The target is a bacterial response regulator receiver protein related to CheY.

Target sequence: MAKILLIDDSWLTRRGLSGMISSSGHEIVEAENGMDGIKKIQDECPDCIFLDLLMPEMDGYEVLEILKEKNIKIPVIVCSADIQNTAKSKCLKLGAFDFLNKPPMVEEVLQVLEKALQI

Starting antibody Fv, numbered sequentially along each chain: VH: EVQLVESGGGLVQPGGSLRLSCVASGFTFSSYEMNWVRQAPGKGLEWLSYISKNGYNTYYADSVKGRFTISRDNAKNSMYLQMNSLRAEDTAVYYCVREGDGFYGNVYYAKFDSWGQGTLVTVSS VL: DIVMTQSPLSLPVTPGEPASISCRSSQSLLYEGLNYLDWYLQKPGQSPQLLIYLASNRFSGVPDRFSGSGSGTDFTLKISRVEAEDVGVYYCMQGFSPATFGQGTRLEIK

A model of the two together, with the target as the first chain:
């Protein structure tokens, strides 16, 4: 139905999120780092993005900043192991649609995705 | 009931190409991620490639990256492995492998729960 | 790549006796409380079949004489009483990253 991009450097996280989301019939595109994620946003035009914060070289905050600078309106759901309240506040200020703590529950993932896709 | 049937193996010269096919039956093919795994004669198992349910995401072992291409056609219940620039060390039985689904507590985990019979590729001059 | 090292590589066993196979990974396979280590059996002339997943869980249809244990980098597959049908090559596999297999342990009846 929709095209979902997962940006996370962790094999296990991408496989897990992909498994949760693909049960709903959505297309999944995966990116292994922030730079690959930016390229995939341009090439694949996803309807929603799941974004990790803690990635080497280009972290998730930098990805959010780039999307804001480019005026890209695709909803971004941050999924991160960083439990600090400041991380959530910073992401939302940078335009993230929502924030999930790792590891997310399958129900959480599906509910926030429905909201992001307005379904 | 789950069946995975590989075909397309044979004898090929170094530098040549082959295309392997895997036809699935007994399950909803489009609902499962798929893999290729090979086994050189008298040797162990080597994972080669992965393809997502809709075919959009692919991964390759370093030993085959740039030479092999995995693809699938869900309308035909089929997965393929295009093998180019073949080398003697690619001689092996090639297995089509399904990733089974499951939740273990709150964690989604996939496992290699169904394997085809394999098709032999011999690369020799 | 995560290197998986099995021992022994050859294991002759008297029927009815226990058997134990070791698998060691080059880095920890523990993530979020789970160990991403699977065991497979390849019987003579057959394709591999799943025995144990996530270190200790028996796959459907696998007899309870098979058990898996271990955590982190050290894992063990045990067969409490070996039967003739258990002959074959046993492989451990890590699922923590793109899969890699151990070299295999050939179990034979002596």
């Amino acid at each position: 139905m929709a095209k979902i991009l997962l940006i996370d450097d962790s094999w296990l996280t991408r496989r897990g999120l992909s498994g949760m989301i693909s049960s709903s019939g959505h297309e999944i595109v995966e990116a292994e780092n922030g730079m690959d994620g930016i390229k995939k946003i341009q090439d694949e035009c996803p309807d929603c993005i799941f974004l990790d914060l803690l990635m080497p070289e280009m972290d998730g905050y930098e990805v959010l900043e780039i999307l804001k600078e480019k005026n890209i309106k695709i909803p971004v759901i941050v999924c991160s192991a960083d439990i600090q309240n400041t991380a959530k506040s910073k992401c939302l200020k940078l335009g993230a649609f929502d924030f999930l703590n790792k590891p997310p529950m399958v129900e959480e993932v599906l509910q926030v995705l429905e909201k992001a896709l307005q379904i | 009931e789950v069946q995975l049937v590989e075909s397309g193996g044979g004898l090929v010269q170094p530098g040549g190409s082959l295309r392997l096919s895997c036809v699935a039956s007994g399950f909803t093919f489009s609902s499962y991620e798929m893999n290729w795994v090979r086994q050189a004669p008298g040797k162990g198992l080597e994972w080669l490639s992965y393809i997502s349910k809709n075919g959009y995401n692919t991964y390759y072992a370093d030993s085959v990256k740039g030479r092999f291409t995995i693809s699938r056609d869900n309308a035909k219940n089929s997965m393929y492995l295009q093998m180019n620039s073949l080398r003697a060390e690619d001689t092996a039985v090639y297995y089509c492998v399904r990733e089974g689904d499951g939740f273990y507590g709150n964690v989604y985990y996939a496992k290699f729960d169904s394997w085809g019979q394999g098709t032999l590729v011999t690369v020799s001059s | 790549d995560i290197v998986m090292t099995q021992s022994p590589l050859s294991l002759p066993v008297t029927p009815g006796e226990p058997a134990s196979i070791s698998c060691r990974s080059s880095q920890s396979l523990l993530y979020e409380g789970l160990n991403y280590l699977d065991w497979y059996l390849q019987k003579p002339g057959q394709s591999p079949q799943l025995l144990i997943y996530l270190a200790s869980n028996r796959f459907s249809g696998v007899p309870d004489r098979f058990s898996g244990s271990g955590s982190g980098t050290d894992f063990t597959l045990k067969i409490s009483r070996v039967e003739a049908e258990d002959v074959g090559v046993y492989y451990c596999m890590q699922g923590f990253s793109p899969a890699t297999f151990g070299q295999g342990t050939r179990l034979e009846i002596k």

All structures here, and the effect of each sequence change, come from computational prediction rather than measurement.

## Design 1: heavy Y59F, light F96S

Heavy Y59, in CDR-H2, lies against target W11, E30 and E32 and hydrogen-bonds to R14 and E30. Light F96, in CDR-L3, rests on target L12. With both substitutions, predicted affinity decreases, so the starting design stays.

F59 still meets W11 and E32 but has no hydroxyl for the hydrogen bonds, while S96 only grazes W11 and L12. Either loss, polar or hydrophobic, could explain the result.

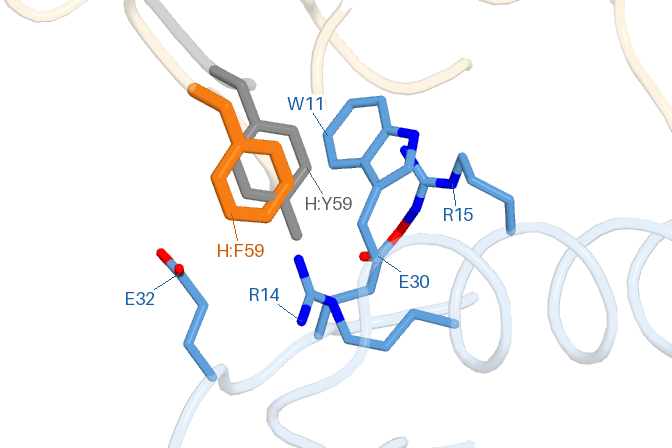
Heavy Y59F near target W11, R14 and E30, with the old side chain gray, the new one orange and target residues blue. In every panel, a dashed line is a polar contact in that particular model; the text counts only contacts that most of the models share.

## Design 2: heavy Y108F, light S97V

Heavy Y108, in CDR-H3, covers G16 and G19 on a target helix, and light S97 brushes target W11. Predicted affinity decreases sharply, and the pair is dropped.

The model cannot place this antibody with confidence, so there are no new contacts to read. Removing a hydroxyl and adding a branched side chain both look modest, and which one matters is unclear.

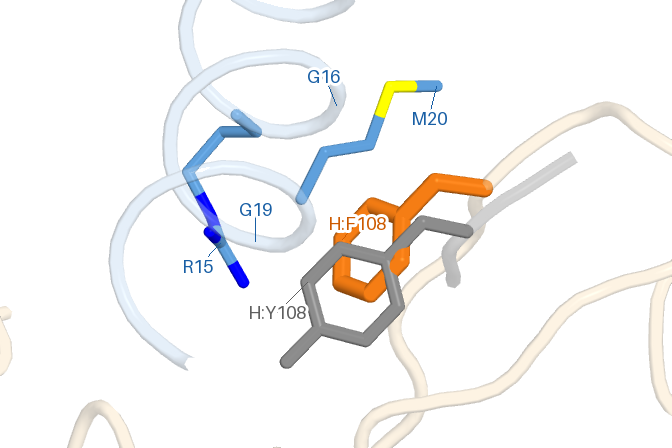
Heavy Y108F beside target R15, G16 and G19.

## Design 3: light Y36R, light G95Y

Light Y36, in CDR-L1, sits against target L12, while light G95 hardly reaches W11 and L12. Predicted affinity is essentially unchanged, and the starting design remains the best so far.

R36 keeps the L12 contact, and Y95 leans on W11 and hydrogen-bonds to target R15. Other contacts come and go, including a lost hydrogen bond from heavy K53 to target S22. Gains and losses may simply cancel.

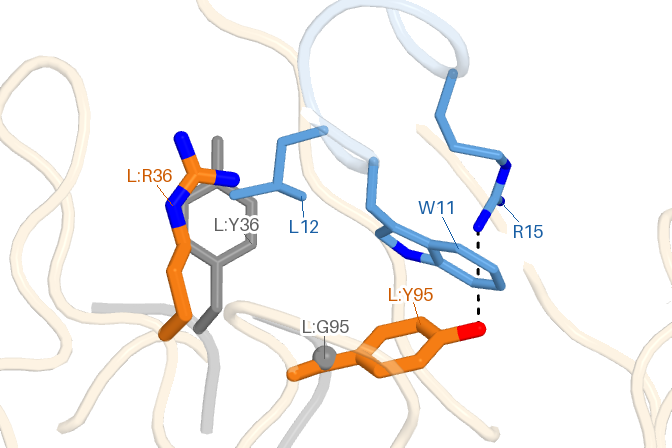
Light G95Y and Y36R with target W11, L12 and R15.

## Design 4: heavy Y50W, heavy F103Q

Heavy Y50 lies along target R15 and hydrogen-bonds to it. Heavy F103, in CDR-H3, touches the hydrophobic target residues M20 and V106. The result is a large decrease in predicted affinity, and neither substitution is kept.

No reliable pose emerges. Tryptophan is bulkier than tyrosine and lacks its hydroxyl, and glutamine brings a polar amide to a greasy patch, so either could be responsible.

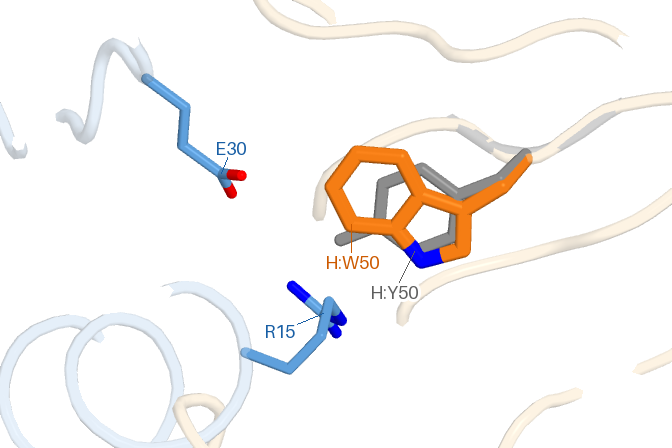
Heavy Y50W, laid onto the earlier design's pose, near target R15 and E30.

## Design 5: heavy N57R, light S97W

Heavy N57 sits against V29 and E30 on a target strand and hydrogen-bonds to the backbone of I28 and E30. Light S97 has only its faint contact with W11. Predicted affinity decreases steeply, leaving the starting design in place.

Again the binding geometry is uncertain. A short amide suits backbone hydrogen bonding at close range, which a long arginine may not reproduce, but the large tryptophan could equally disturb CDR-L3.

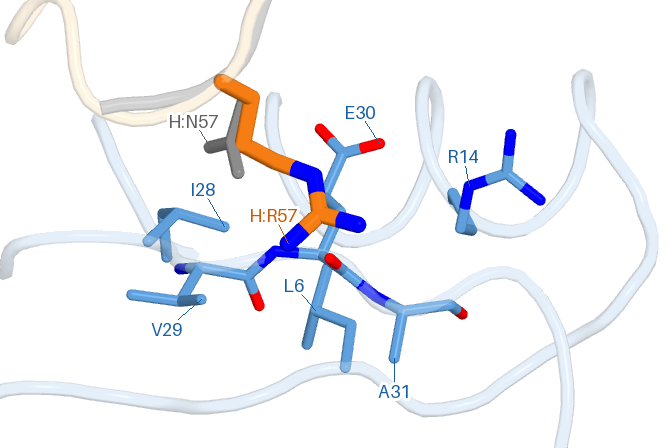
Heavy N57R, overlaid on the earlier design's pose, beside target I28, V29 and E30.

## Design 6: light E32Y

Light E32, in CDR-L1, touches P103 in a target loop. This single substitution increases predicted affinity greatly and gives the new best design so far.

Y32 lies against both K102 and P103. Heavy N106 also gains contact with P103 and a hydrogen bond to its backbone, while heavy K53 and Y56 lose hydrogen bonds elsewhere. An aromatic face probably suits the proline ring and the lysine's hydrocarbon stem better than a carboxylate does, despite the positive charge nearby.

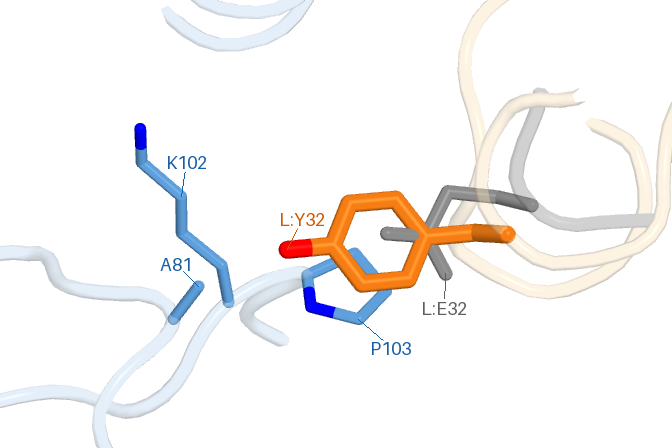
Light E32Y against target K102 and P103.

## Design 7: heavy Y56S

In the best design so far, which now carries light Y32, heavy Y56 rests on target E27. Serine leaves predicted affinity about level and is not adopted.

S56 gives up that contact and hydrogen-bonds to the backbone of target I28. The ring apparently contributes little that a small polar residue cannot replace.

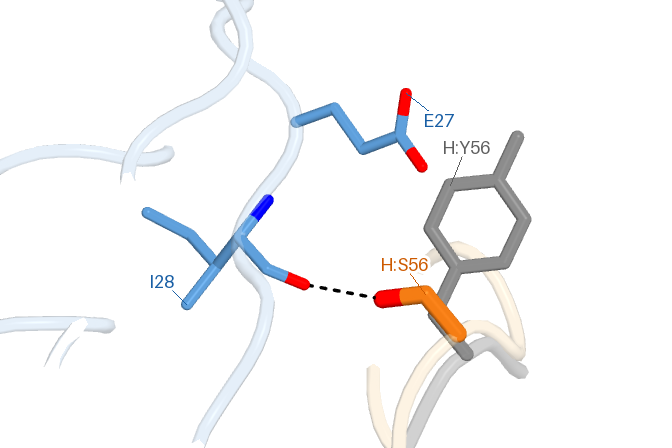
Heavy Y56S near target E27 and I28.

## Design 8: heavy F103Q, light Y31D

Heavy F103 now covers target G16 and M20. Light Y31, in CDR-L1, lies on target L12 and hydrogen-bonds to T13. Replacing both brings a large decrease in predicted affinity, so both rings stay.

Q103 retains only a glancing contact with target V106, and D31 touches L12 without the T13 bond. Polar side chains probably cover these nonpolar surfaces poorly. Both designs containing Q103 fare badly, though neither tests it alone.

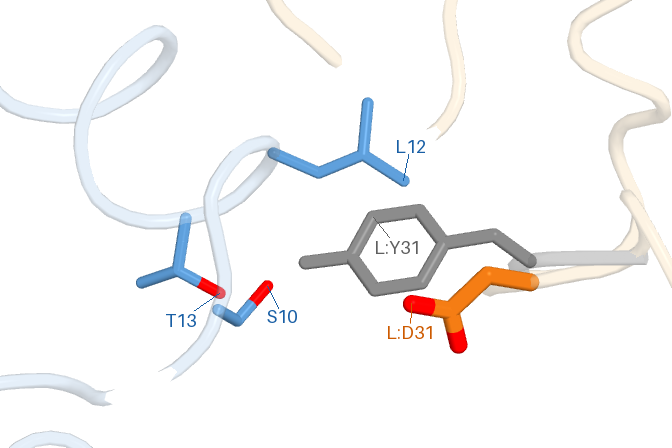
Light Y31D with target S10, L12 and T13.

## Design 9: light Y31T

Here light Y31, with its L12 contact and T13 hydrogen bond, is changed by itself. Predicted affinity decreases, and the best design so far is unchanged.

T31 scarcely reaches L12 and makes no bond to T13, and several heavy-chain contacts shift as well. Threonine is probably too short, although this design cannot separate the value of the ring from that of the hydrogen bond.

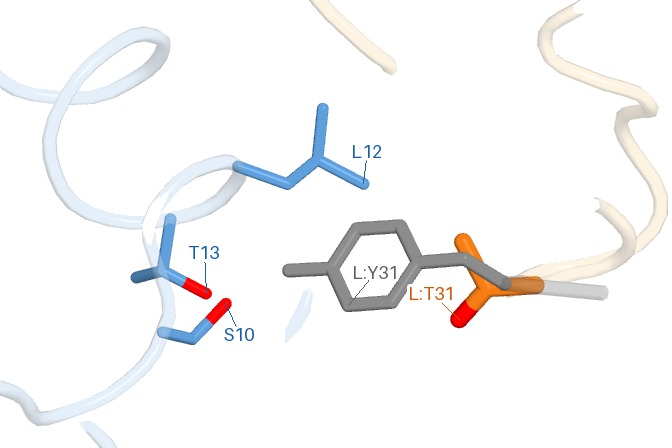
Light Y31T beside target S10, L12 and T13.

## Design 10: heavy Y56R, light P98K

Heavy Y56 touches target E27, and light P98, in CDR-L3, touches target W11. Together the substitutions increase predicted affinity, and both join light Y32 in the best design so far.

R56 forms salt bridges with target E27 and E44, although it also approaches the positively charged K3. K98 keeps the W11 contact and adds a salt bridge to target E32. Long, basic side chains seem to suit these acidic sites, but the gain cannot be assigned to either alone.

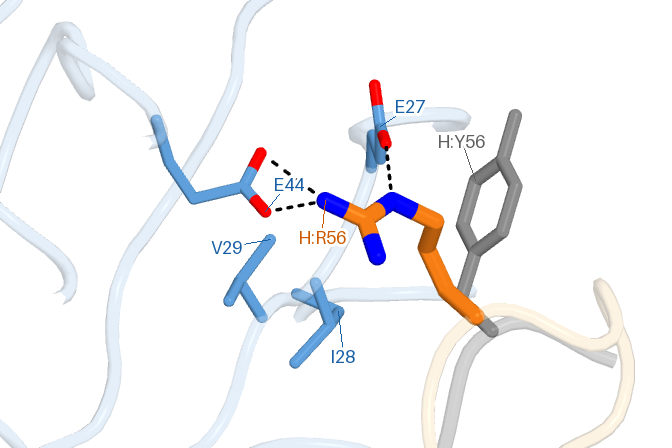
Heavy Y56R near target E27 and E44.

## Design 11: heavy R56K, heavy F103L

Heavy R56 bridges target E27 and E44, while heavy F103 spans G16, G19 and M20. Predicted affinity decreases with this conservative pair, which is set aside.

K56 preserves both salt bridges, but L103 only skims M20 and V106, and light K98 loses its bridge to target E32. The contacts point tentatively to position 103: glycines leave a helix surface exposed, and a flat ring may cover it better than a branched leucine.

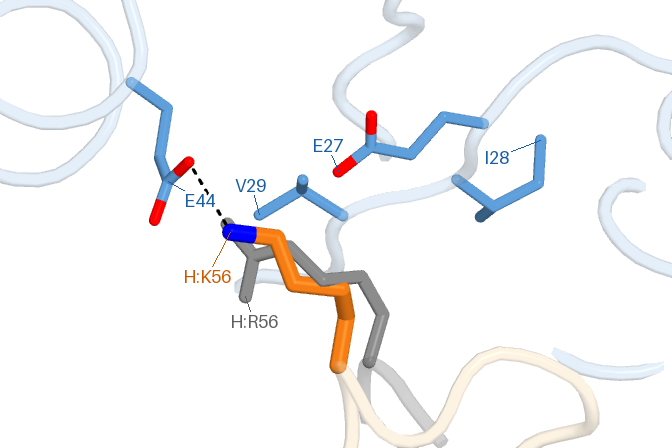
Heavy R56K with target E27 and E44.

## Design 12: heavy N106F, heavy Y108E

Heavy N106 lies along target P103, P104 and M105 and hydrogen-bonds to the P103 backbone. Heavy Y108 rests on target R15 and G16. The outcome is a decrease in predicted affinity, so N106 and Y108 remain.

F106 touches T13, P103 and P104 but cannot make the side-chain hydrogen bond, and E108 finds no stable partner. Heavy E33 and E99 regain salt bridges to R15 that the starting design had, yet these apparently do not offset the losses.

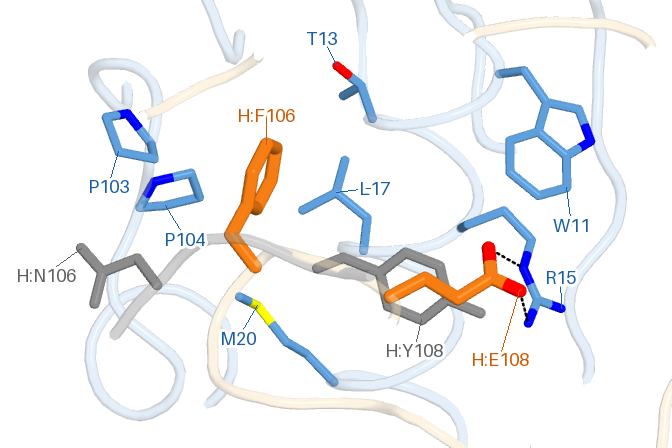
Heavy N106F and Y108E among target T13, R15, P103 and P104.

## Design 13: light Y32Q

Light Y32 lies across target K102 and P103. With glutamine in its place, predicted affinity decreases, and tyrosine is retained.

Q32 reaches only P103, as the original glutamate did. Because glutamine is neutral, this suggests that tyrosine's advantage comes from its broad ring, beyond any effect of removing a negative charge.

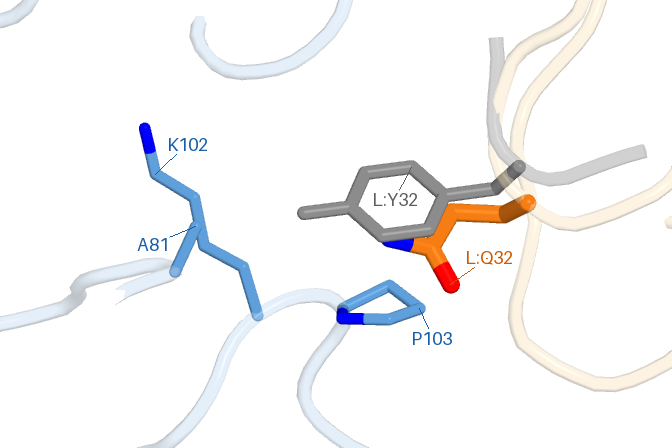
Light Y32Q beside target K102 and P103.

## Design 14: light Y31F, light S97N

Light Y31 contacts target L12 and hydrogen-bonds to T13, and light S97 grazes W11. Predicted affinity increases, and both substitutions are carried forward.

F31 stays on L12 without the T13 bond, and N97 is as peripheral as serine was. The contacts do not explain the gain or show which substitution supplies it. Taken with the threonine and aspartate designs, however, they suggest that position 31 needs its ring more than its hydroxyl.

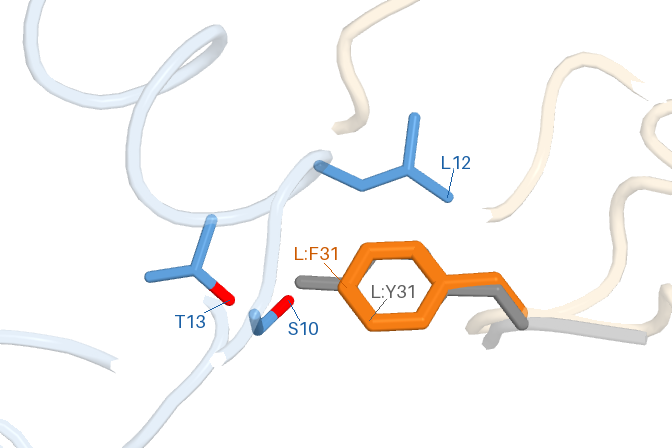
Light Y31F near target S10, L12 and T13.

## What this target wants

The best design overall is design 14, which carries heavy Y56R and light Y31F, E32Y, S97N and P98K. Its modelled interface is confident, and its predicted affinity is far above the starting design's.

Final sequence: VH: EVQLVESGGGLVQPGGSLRLSCVASGFTFSSYEMNWVRQAPGKGLEWLSYISKNGRNTYYADSVKGRFTISRDNAKNSMYLQMNSLRAEDTAVYYCVREGDGFYGNVYYAKFDSWGQGTLVTVSS VL: DIVMTQSPLSLPVTPGEPASISCRSSQSLLFYGLNYLDWYLQKPGQSPQLLIYLASNRFSGVPDRFSGSGSGTDFTLKISRVEAEDVGVYYCMQGFNKATFGQGTRLEIK

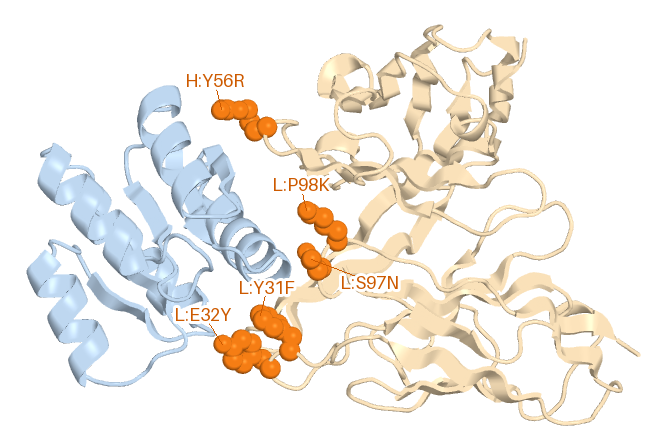
The whole final complex, with the target pale blue, the antibody pale orange and the side chains that differ from the start as orange spheres.

The predictions favor aromatic cover of the target's nonpolar surfaces. The clearest case is tyrosine at light 32, against target K102 and P103. Light F31, Y36 and F96 surround target L12, though arginine at light 36 is tolerated alongside G95Y. Heavy F103 and Y108 cover the helix from R15 to M20.

The favored design also keeps specific polar contacts: heavy Y50 to target R15, heavy Y59 to R14 and E30, and the asparagines at heavy 57 and 106 to the target backbone. Support for these comes only from paired substitutions. Basic residues are favored as a pair at heavy 56, facing target E27 and E44, and light 98, facing target E32.

The predictions argue against small or polar replacements for the rings at light 31 and 32, and more tentatively at heavy 103. Valine or tryptophan at light 97 also deserves caution, since each appears only in a design that the model cannot place reliably.